Our starting design is an antibody Fv, set against a STAS domain-containing protein from Nitrospirota.

The target sequence: MEETPITSMIPEASILRPLGDLTIFEAAQFHADLLALHQQEGPLHIDLREVTCMDSSCVQLMVAATRSGRVTVQGYSSRIRDKFEQIGFAQFLPTQES

The starting design: VH: QVQLQQSGPELVRPGVSVKISCKGSGYTFTGHLMHWVKQSHAESLEWIGVISPGLGETNYNQKFKDKATMTVDISSSTAYLELARLTSEDSAIYYCARREAMIRALGYWGQGTLVTVSS VL: DIVMTQTPKFLLVSAGDKVTITCKASQSVSIGLTWYQQKPGQSPKLLIYYASNRYTGVPDRFTGSGYGTDFTFTISTVQAEDLAVYFCQQSLSKPWTFGGGTKVEIK

Numbering runs sequentially along each chain. Antibody residues are marked heavy or light, and all others are the target's. The structures and binding changes we discuss are a computational model's predictions, not observations.

The heavy chain sits against a helical face: its CDR-H2 surrounds F25, while CDR-H1 and CDR-H3 meet Q29, and CDR-H3 continues to D33 and L37. The light chain mainly covers the neighboring loops at R17, L19 and E50. Each trial modifies the baseline, the best design so far.

## Trial 1: heavy T58R and M102T

Heavy T58 only grazes F25. Heavy M102, in CDR-H3, lies against L16, D33, A36 and L37, with a backbone hydrogen bond to D33. Predicted binding is far weaker, and the model cannot place the antibody reliably. Threonine may be too short for that largely nonpolar patch, though either change could be responsible.

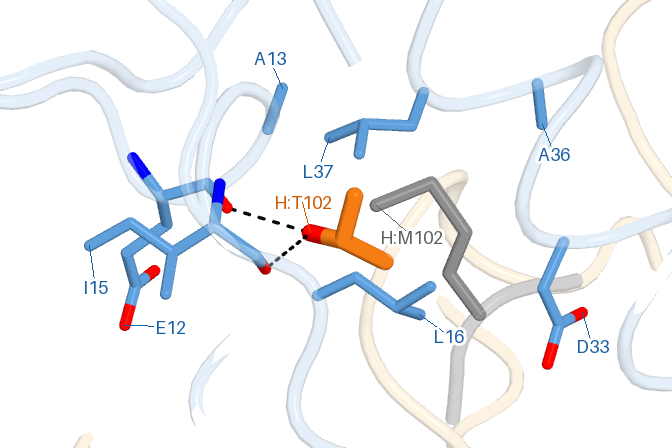
Heavy M102T near L16, D33, A36 and L37, with the old side chain gray, the new one orange and target residues blue. Only one of the repeated predictions is pictured each time, with dashes for its possible hydrogen bonds; the discussion ignores those that don't recur across predictions.

## Trial 2: heavy S52G and light Y50G

Heavy S52 brushes A28. Light Y50, in CDR-L2, rests against R17 and L19 and hydrogen-bonds to the R17 backbone. Computed binding goes down sharply, with no dependable pose. Losing the tyrosine's ring and hydroxyl is a plausible cause, although both glycines could also loosen their loops.

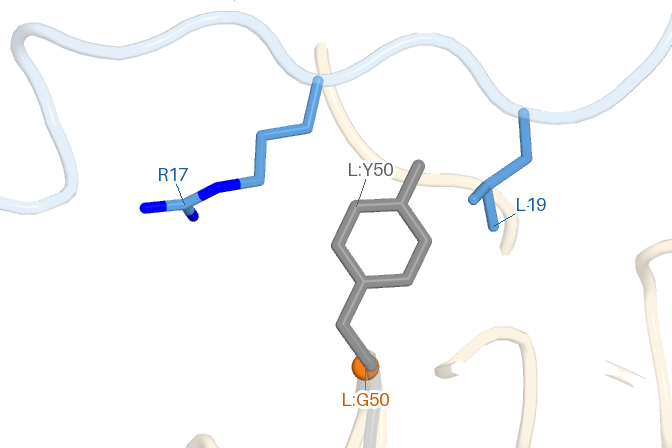
Light Y50G beside R17 and L19.

## Trial 3: heavy E57A and R104Q

Heavy E57 touches F25, while heavy R104 contacts L19 and hydrogen-bonds to its backbone. The variant is predicted to bind more tightly and becomes the baseline. Both new residues keep their partners, though the hydrogen bond goes. Perhaps these hydrophobic partners prefer uncharged neighbors.

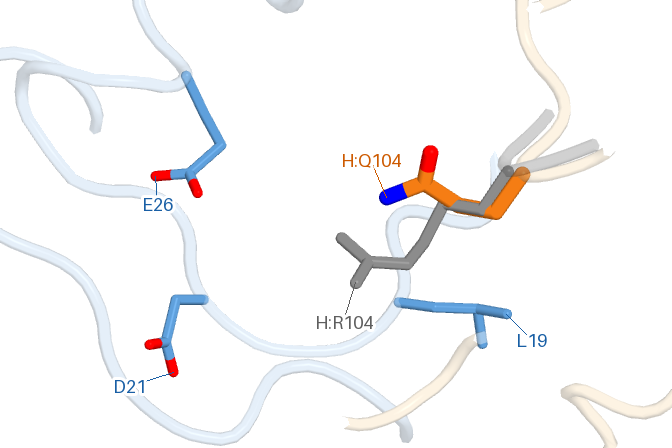
Heavy R104Q with L19, D21 and E26.

## Trial 4: heavy M102Q

Here only the methionine against L16, D33, A36 and L37 changes. The predicted effect is strongly negative, and the docking becomes uncertain. Glutamine is about as long as methionine, so the likely problem is a polar amide where the patch favors nonpolar atoms.

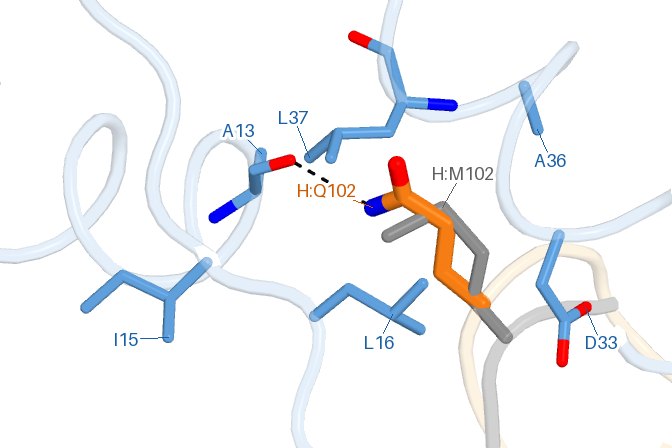
Heavy M102Q among L16, D33, A36 and L37.

## Trial 5: heavy G31L and M102R, light K94R

Heavy G31 hydrogen-bonds to Q29 through its backbone, heavy M102 occupies the L16 and L37 patch, and light K94 forms a salt bridge with E26. Predicted binding is stronger, and we carry all three changes forward.

Heavy R102 retains L16, L37 and the D33 backbone bond, touches A13, and hydrogen-bonds to the backbones of E12 and I15. Its long stem may stand in for methionine while its tip reaches polar partners. Heavy L31 bonds to the Q29 backbone and meets A32, light R94 keeps the salt bridge and adds F25, and light Y49 now engages E12. No single change can claim the gain.

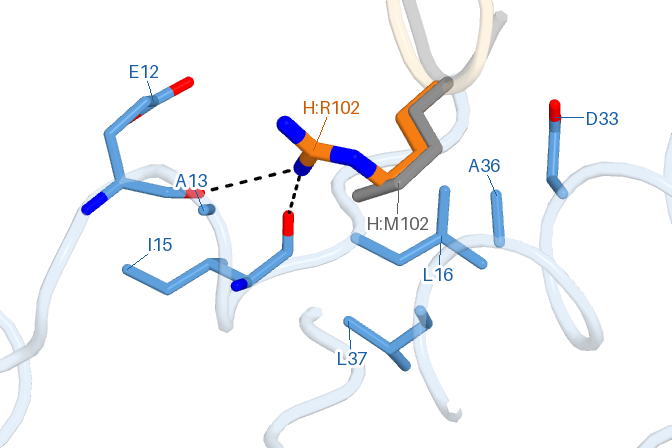
Heavy M102R with E12, I15, L16, D33 and L37.

## Trial 6: heavy A57Y and T58Y, light Y49H

Heavy A57 contacts F25 and heavy T58 skims it. Light Y49, a framework residue, touches and hydrogen-bonds to E12. Computed binding falls steeply, and no trustworthy pose emerges. The tyrosines might crowd F25, or histidine might fall short of E12.

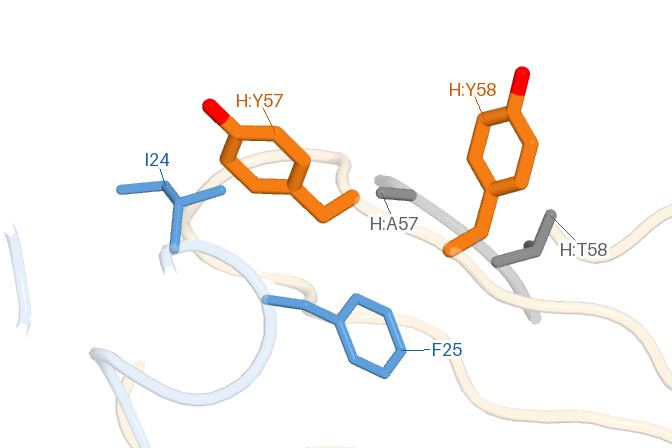
Heavy A57Y and T58Y near I24 and F25.

## Trial 7: light I31M

Light I31, in CDR-L1, leans against E50. With methionine, the design is predicted to bind much more weakly, and its placement is unresolved. A compact, branched side chain may support this loop better, but one modest contact hardly explains the loss.

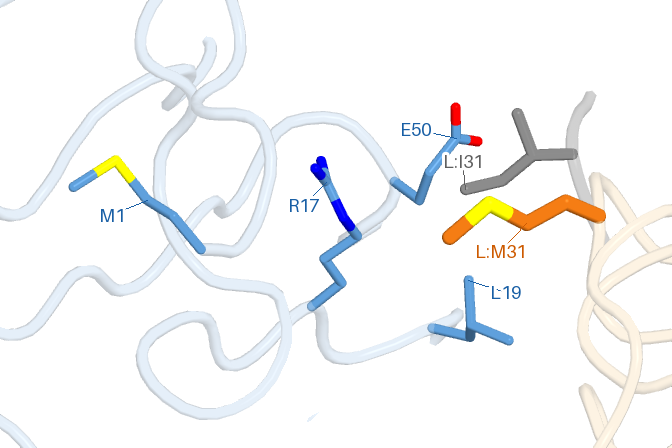
Light I31M with R17, L19 and E50.

## Trial 8: heavy T58L and light S30Q

Heavy T58 sits at the fringe of F25, and light S30 hydrogen-bonds to E50. The predicted effect is negative. Light Q30 bonds to E50 and also its backbone, but heavy L58 finds no steady partner. Heavy L33 and V50 lose F25, and heavy L31 loses its Q29 bond. These losses on the helix may outweigh the gain at the edge.

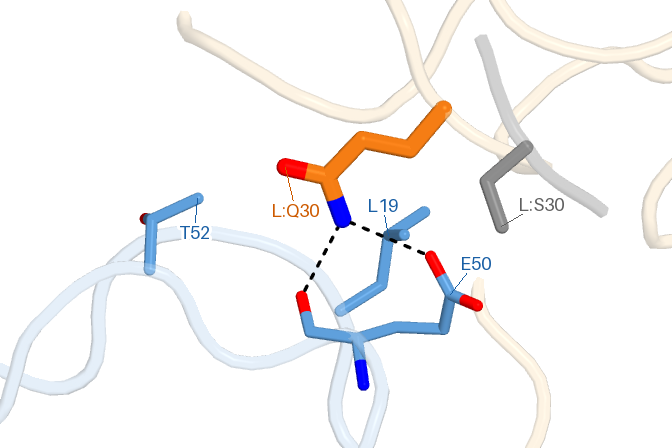
Light S30Q near L19, E50 and T52.

## Trial 9: heavy S52N

In the current baseline, heavy S52 lies against F25. Computed binding goes up, and we keep the change. Asparagine preserves that contact and adds a hydrogen bond to the F25 backbone, probably because its amide reaches farther than serine's hydroxyl. This time the gain belongs to one change.

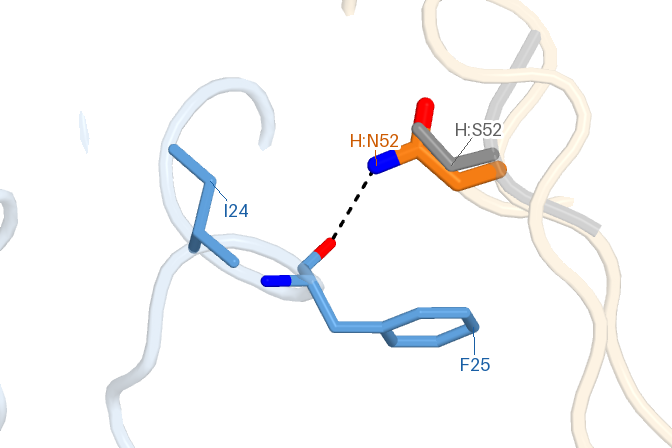
Heavy S52N beside I24 and F25.

## Trial 10: heavy R99K

Heavy R99, in CDR-H3, touches and hydrogen-bonds to Q29 and forms a salt bridge with D33. Predicted binding is much weaker with lysine, and the model settles on no reliable arrangement. Charge alone seems insufficient: arginine's broad, flat tip can probably serve both partners in a way lysine's cannot.

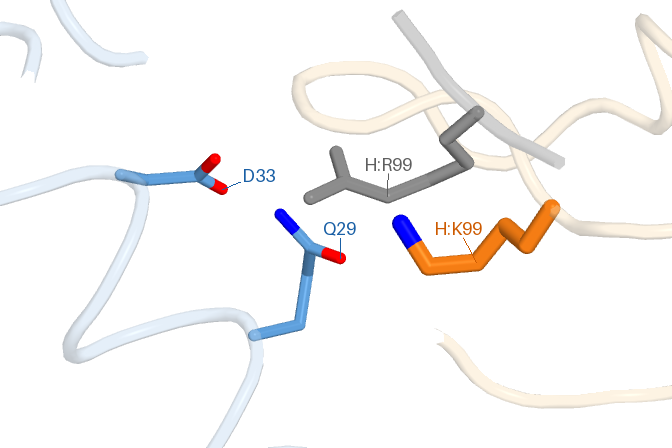
Heavy R99K with Q29 and D33.

## Trial 11: heavy L31F, light S91H and L92M

Heavy L31 shares a backbone hydrogen bond with Q29. In CDR-L3, light S91 and L92 graze L19, the latter also brushing G20 and E50. The predicted effect is large and negative. Light M92 gains firmer contact with L19 and light H91 stays marginal, but heavy F31 loses steady contact and the pose shifts. Heavy L33 and R99 lose their hydrogen bonds to Q29, and heavy N52 its bond to F25. Added bulk may displace the antibody.

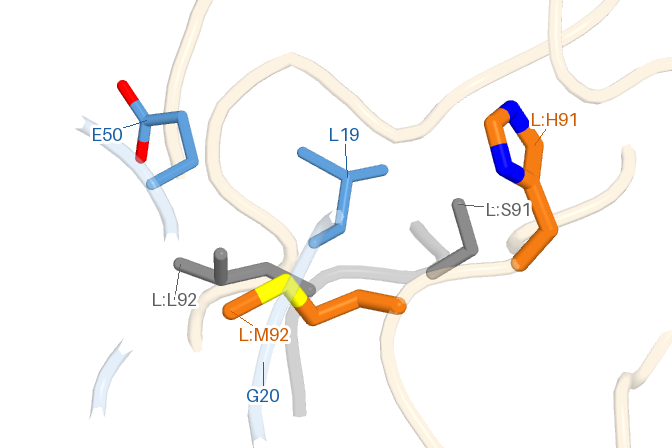
Light L92M and S91H near L19, G20 and E50.

## Trial 12: heavy A57V and light Y50R

Heavy A57 adjoins F25, while light Y50 covers R17 and L19 and bonds to the R17 backbone. Computed binding drops a long way, leaving the pose in doubt. Arginine removes the aromatic ring and brings positive charge near R17, a plausible penalty, though valine may contribute.

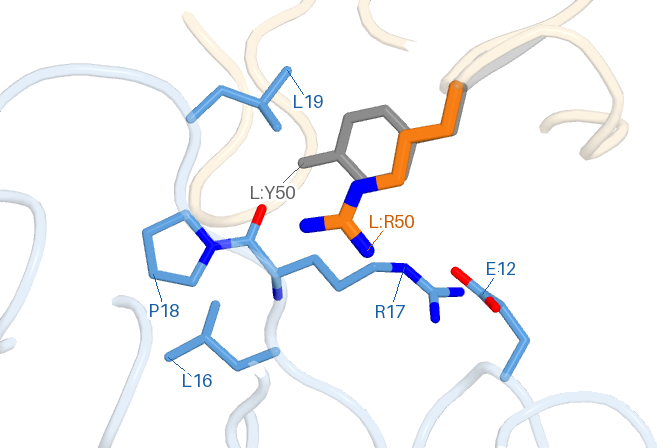
Light Y50R near R17 and L19, with the variant laid onto the earlier design's pose.

## Trial 13: heavy L31S and light S91M

Heavy L31 has its backbone bond to Q29, and light S91 lies just within reach of L19. This pair is predicted to bind more tightly, giving us a new baseline. Heavy S31 only skims A28, Q29 and A32, and light M91 remains marginal. Light N53 gains contact with E12, while heavy R99 loses its Q29 hydrogen bond and light R94 loses F25. The contacts offer no clear explanation.

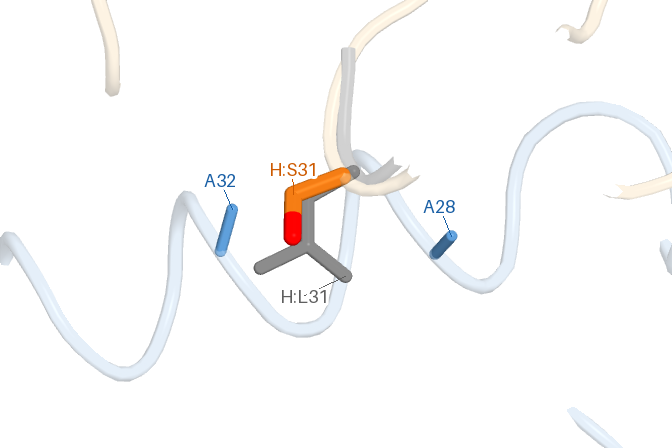
Heavy L31S beside A28 and A32.

## Trial 14: heavy L33S, A57I and R102V

Heavy L33 touches F25 and Q29, with a backbone bond to Q29, and heavy A57 meets F25. Heavy R102 stretches from L37 to a salt bridge with E12. Predicted binding is far weaker. Heavy I57 keeps F25, but heavy S33 merely brushes Q29. Heavy V102 contacts L16, D33 and A36, yet loses E12, A13, I15 and L37. The shorter side chains probably leave too much uncovered.

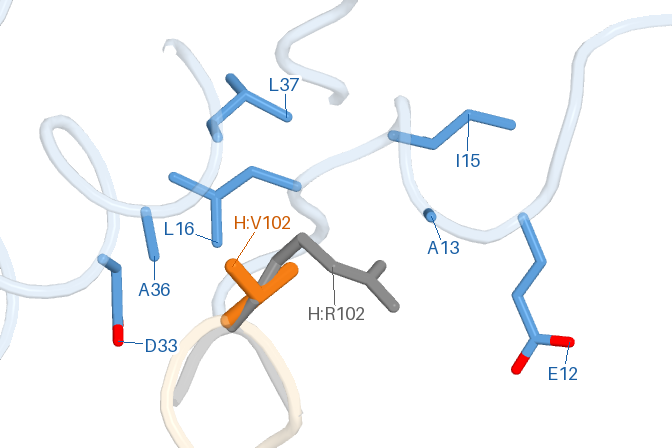
Heavy R102V with E12, I15, L16, D33 and L37.

## Trial 15: light G32S and L92T

Both old residues lightly touch L19, and light L92 also skirts G20 and E50. Computed binding goes down substantially. Light S32 now presses against L19, while light T92 only grazes it. Polar hydroxyls may suit this leucine poorly, but the contacts leave the size of the loss unexplained.

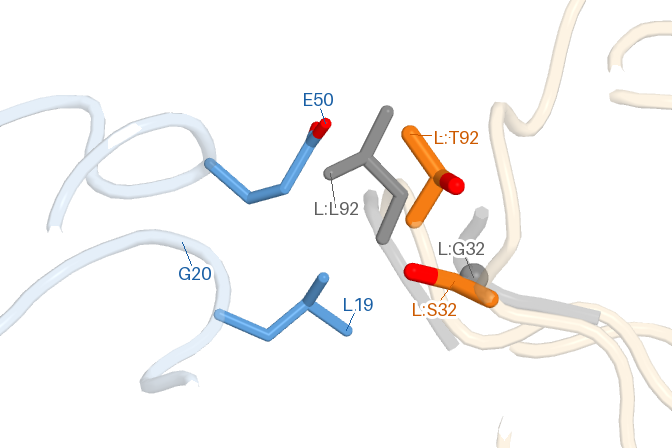
Light L92T and G32S near L19, G20 and E50.

## Trial 16: heavy L33F and light Y49F

Heavy L33 sits against F25 and Q29, and light Y49 hydrogen-bonds to E12. The variant is predicted to bind far more weakly. Heavy F33 keeps its contacts and adds E26, while heavy L55 loses I24. Light F49 still touches E12 but has no hydroxyl to bond with. That missing bond, or crowding at the helix, could be the cost.

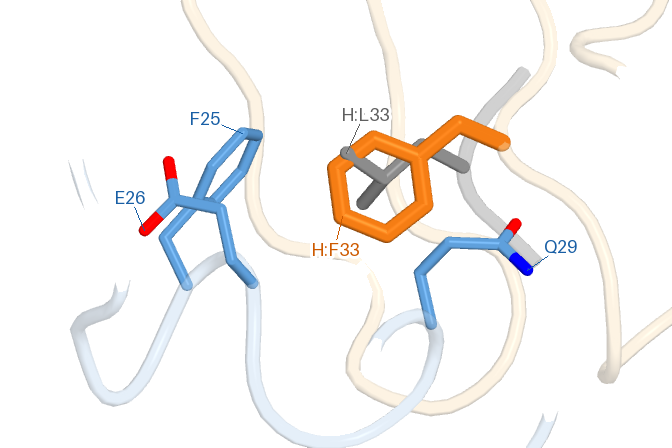
Heavy L33F with F25, E26 and Q29.

## Trial 17: heavy L33V and R99M

Both old residues contact Q29. Heavy L33 also meets F25, and heavy R99 pairs with D33. The predicted effect is strongly negative, with no convincing pose. Methionine cannot form the salt bridge, and valine may not reach F25.

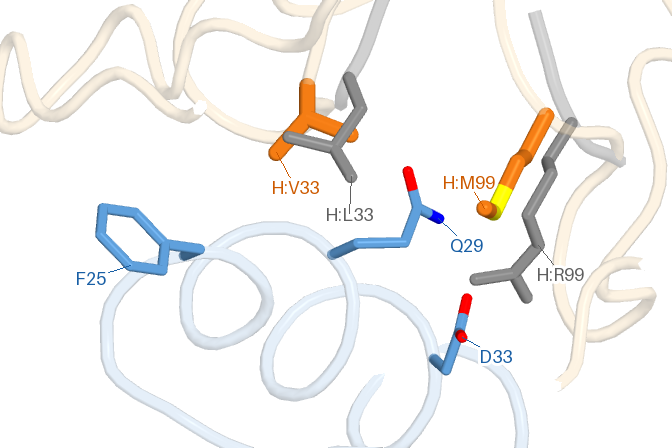
Heavy L33V and R99M near F25, Q29 and D33.

## What this target wants

The best design comes from trial 13. It carries heavy G31S, S52N, E57A, M102R and R104Q, with light S91M and K94R. Its predicted binding is far stronger than at the start, and its interface is modelled with confidence.

The final design: VH: QVQLQQSGPELVRPGVSVKISCKGSGYTFTSHLMHWVKQSHAESLEWIGVINPGLGATNYNQKFKDKATMTVDISSSTAYLELARLTSEDSAIYYCARREARIQALGYWGQGTLVTVSS VL: DIVMTQTPKFLLVSAGDKVTITCKASQSVSIGLTWYQQKPGQSPKLLIYYASNRYTGVPDRFTGSGYGTDFTFTISTVQAEDLAVYFCQQMLSRPWTFGGGTKVEIK

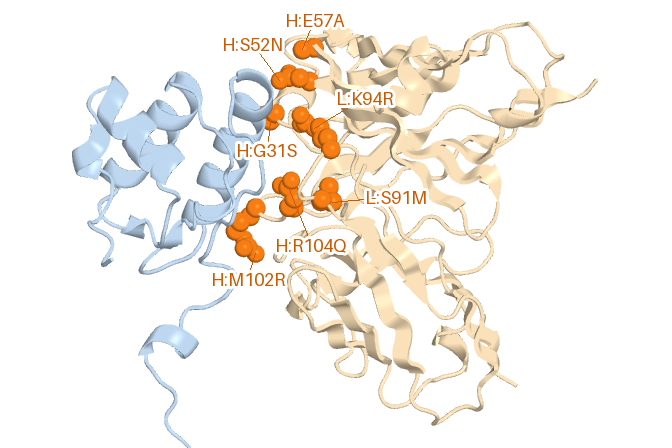
The final complex, with the target pale blue, the binder pale orange and side chains that differ from the start as orange spheres.

On the helix, the predictions favor surrounding F25 with modestly sized side chains: heavy L33, V50, A57 and N59, plus heavy N52 to bond with its backbone. They favor arginine at heavy 99 for Q29 and D33, and a positive charge at light 94 for E26. Heavy 102 appears to need a long nonpolar stretch across L16 and L37, which arginine supplies while also reaching E12.

Along the target's loops, they favor tyrosines at light 49 for E12 and light 50 for R17 and L19, with light S30 and I31 retained near E50.

The clearest things to avoid, each tested alone, are lysine at heavy 99, glutamine at heavy 102 and methionine at light 31. Combined changes also argue, less directly, against shortening heavy 102, resizing heavy L33 or replacing either tyrosine. Extra contacts at the edge seem a poor trade for a disturbed hold on F25 and Q29.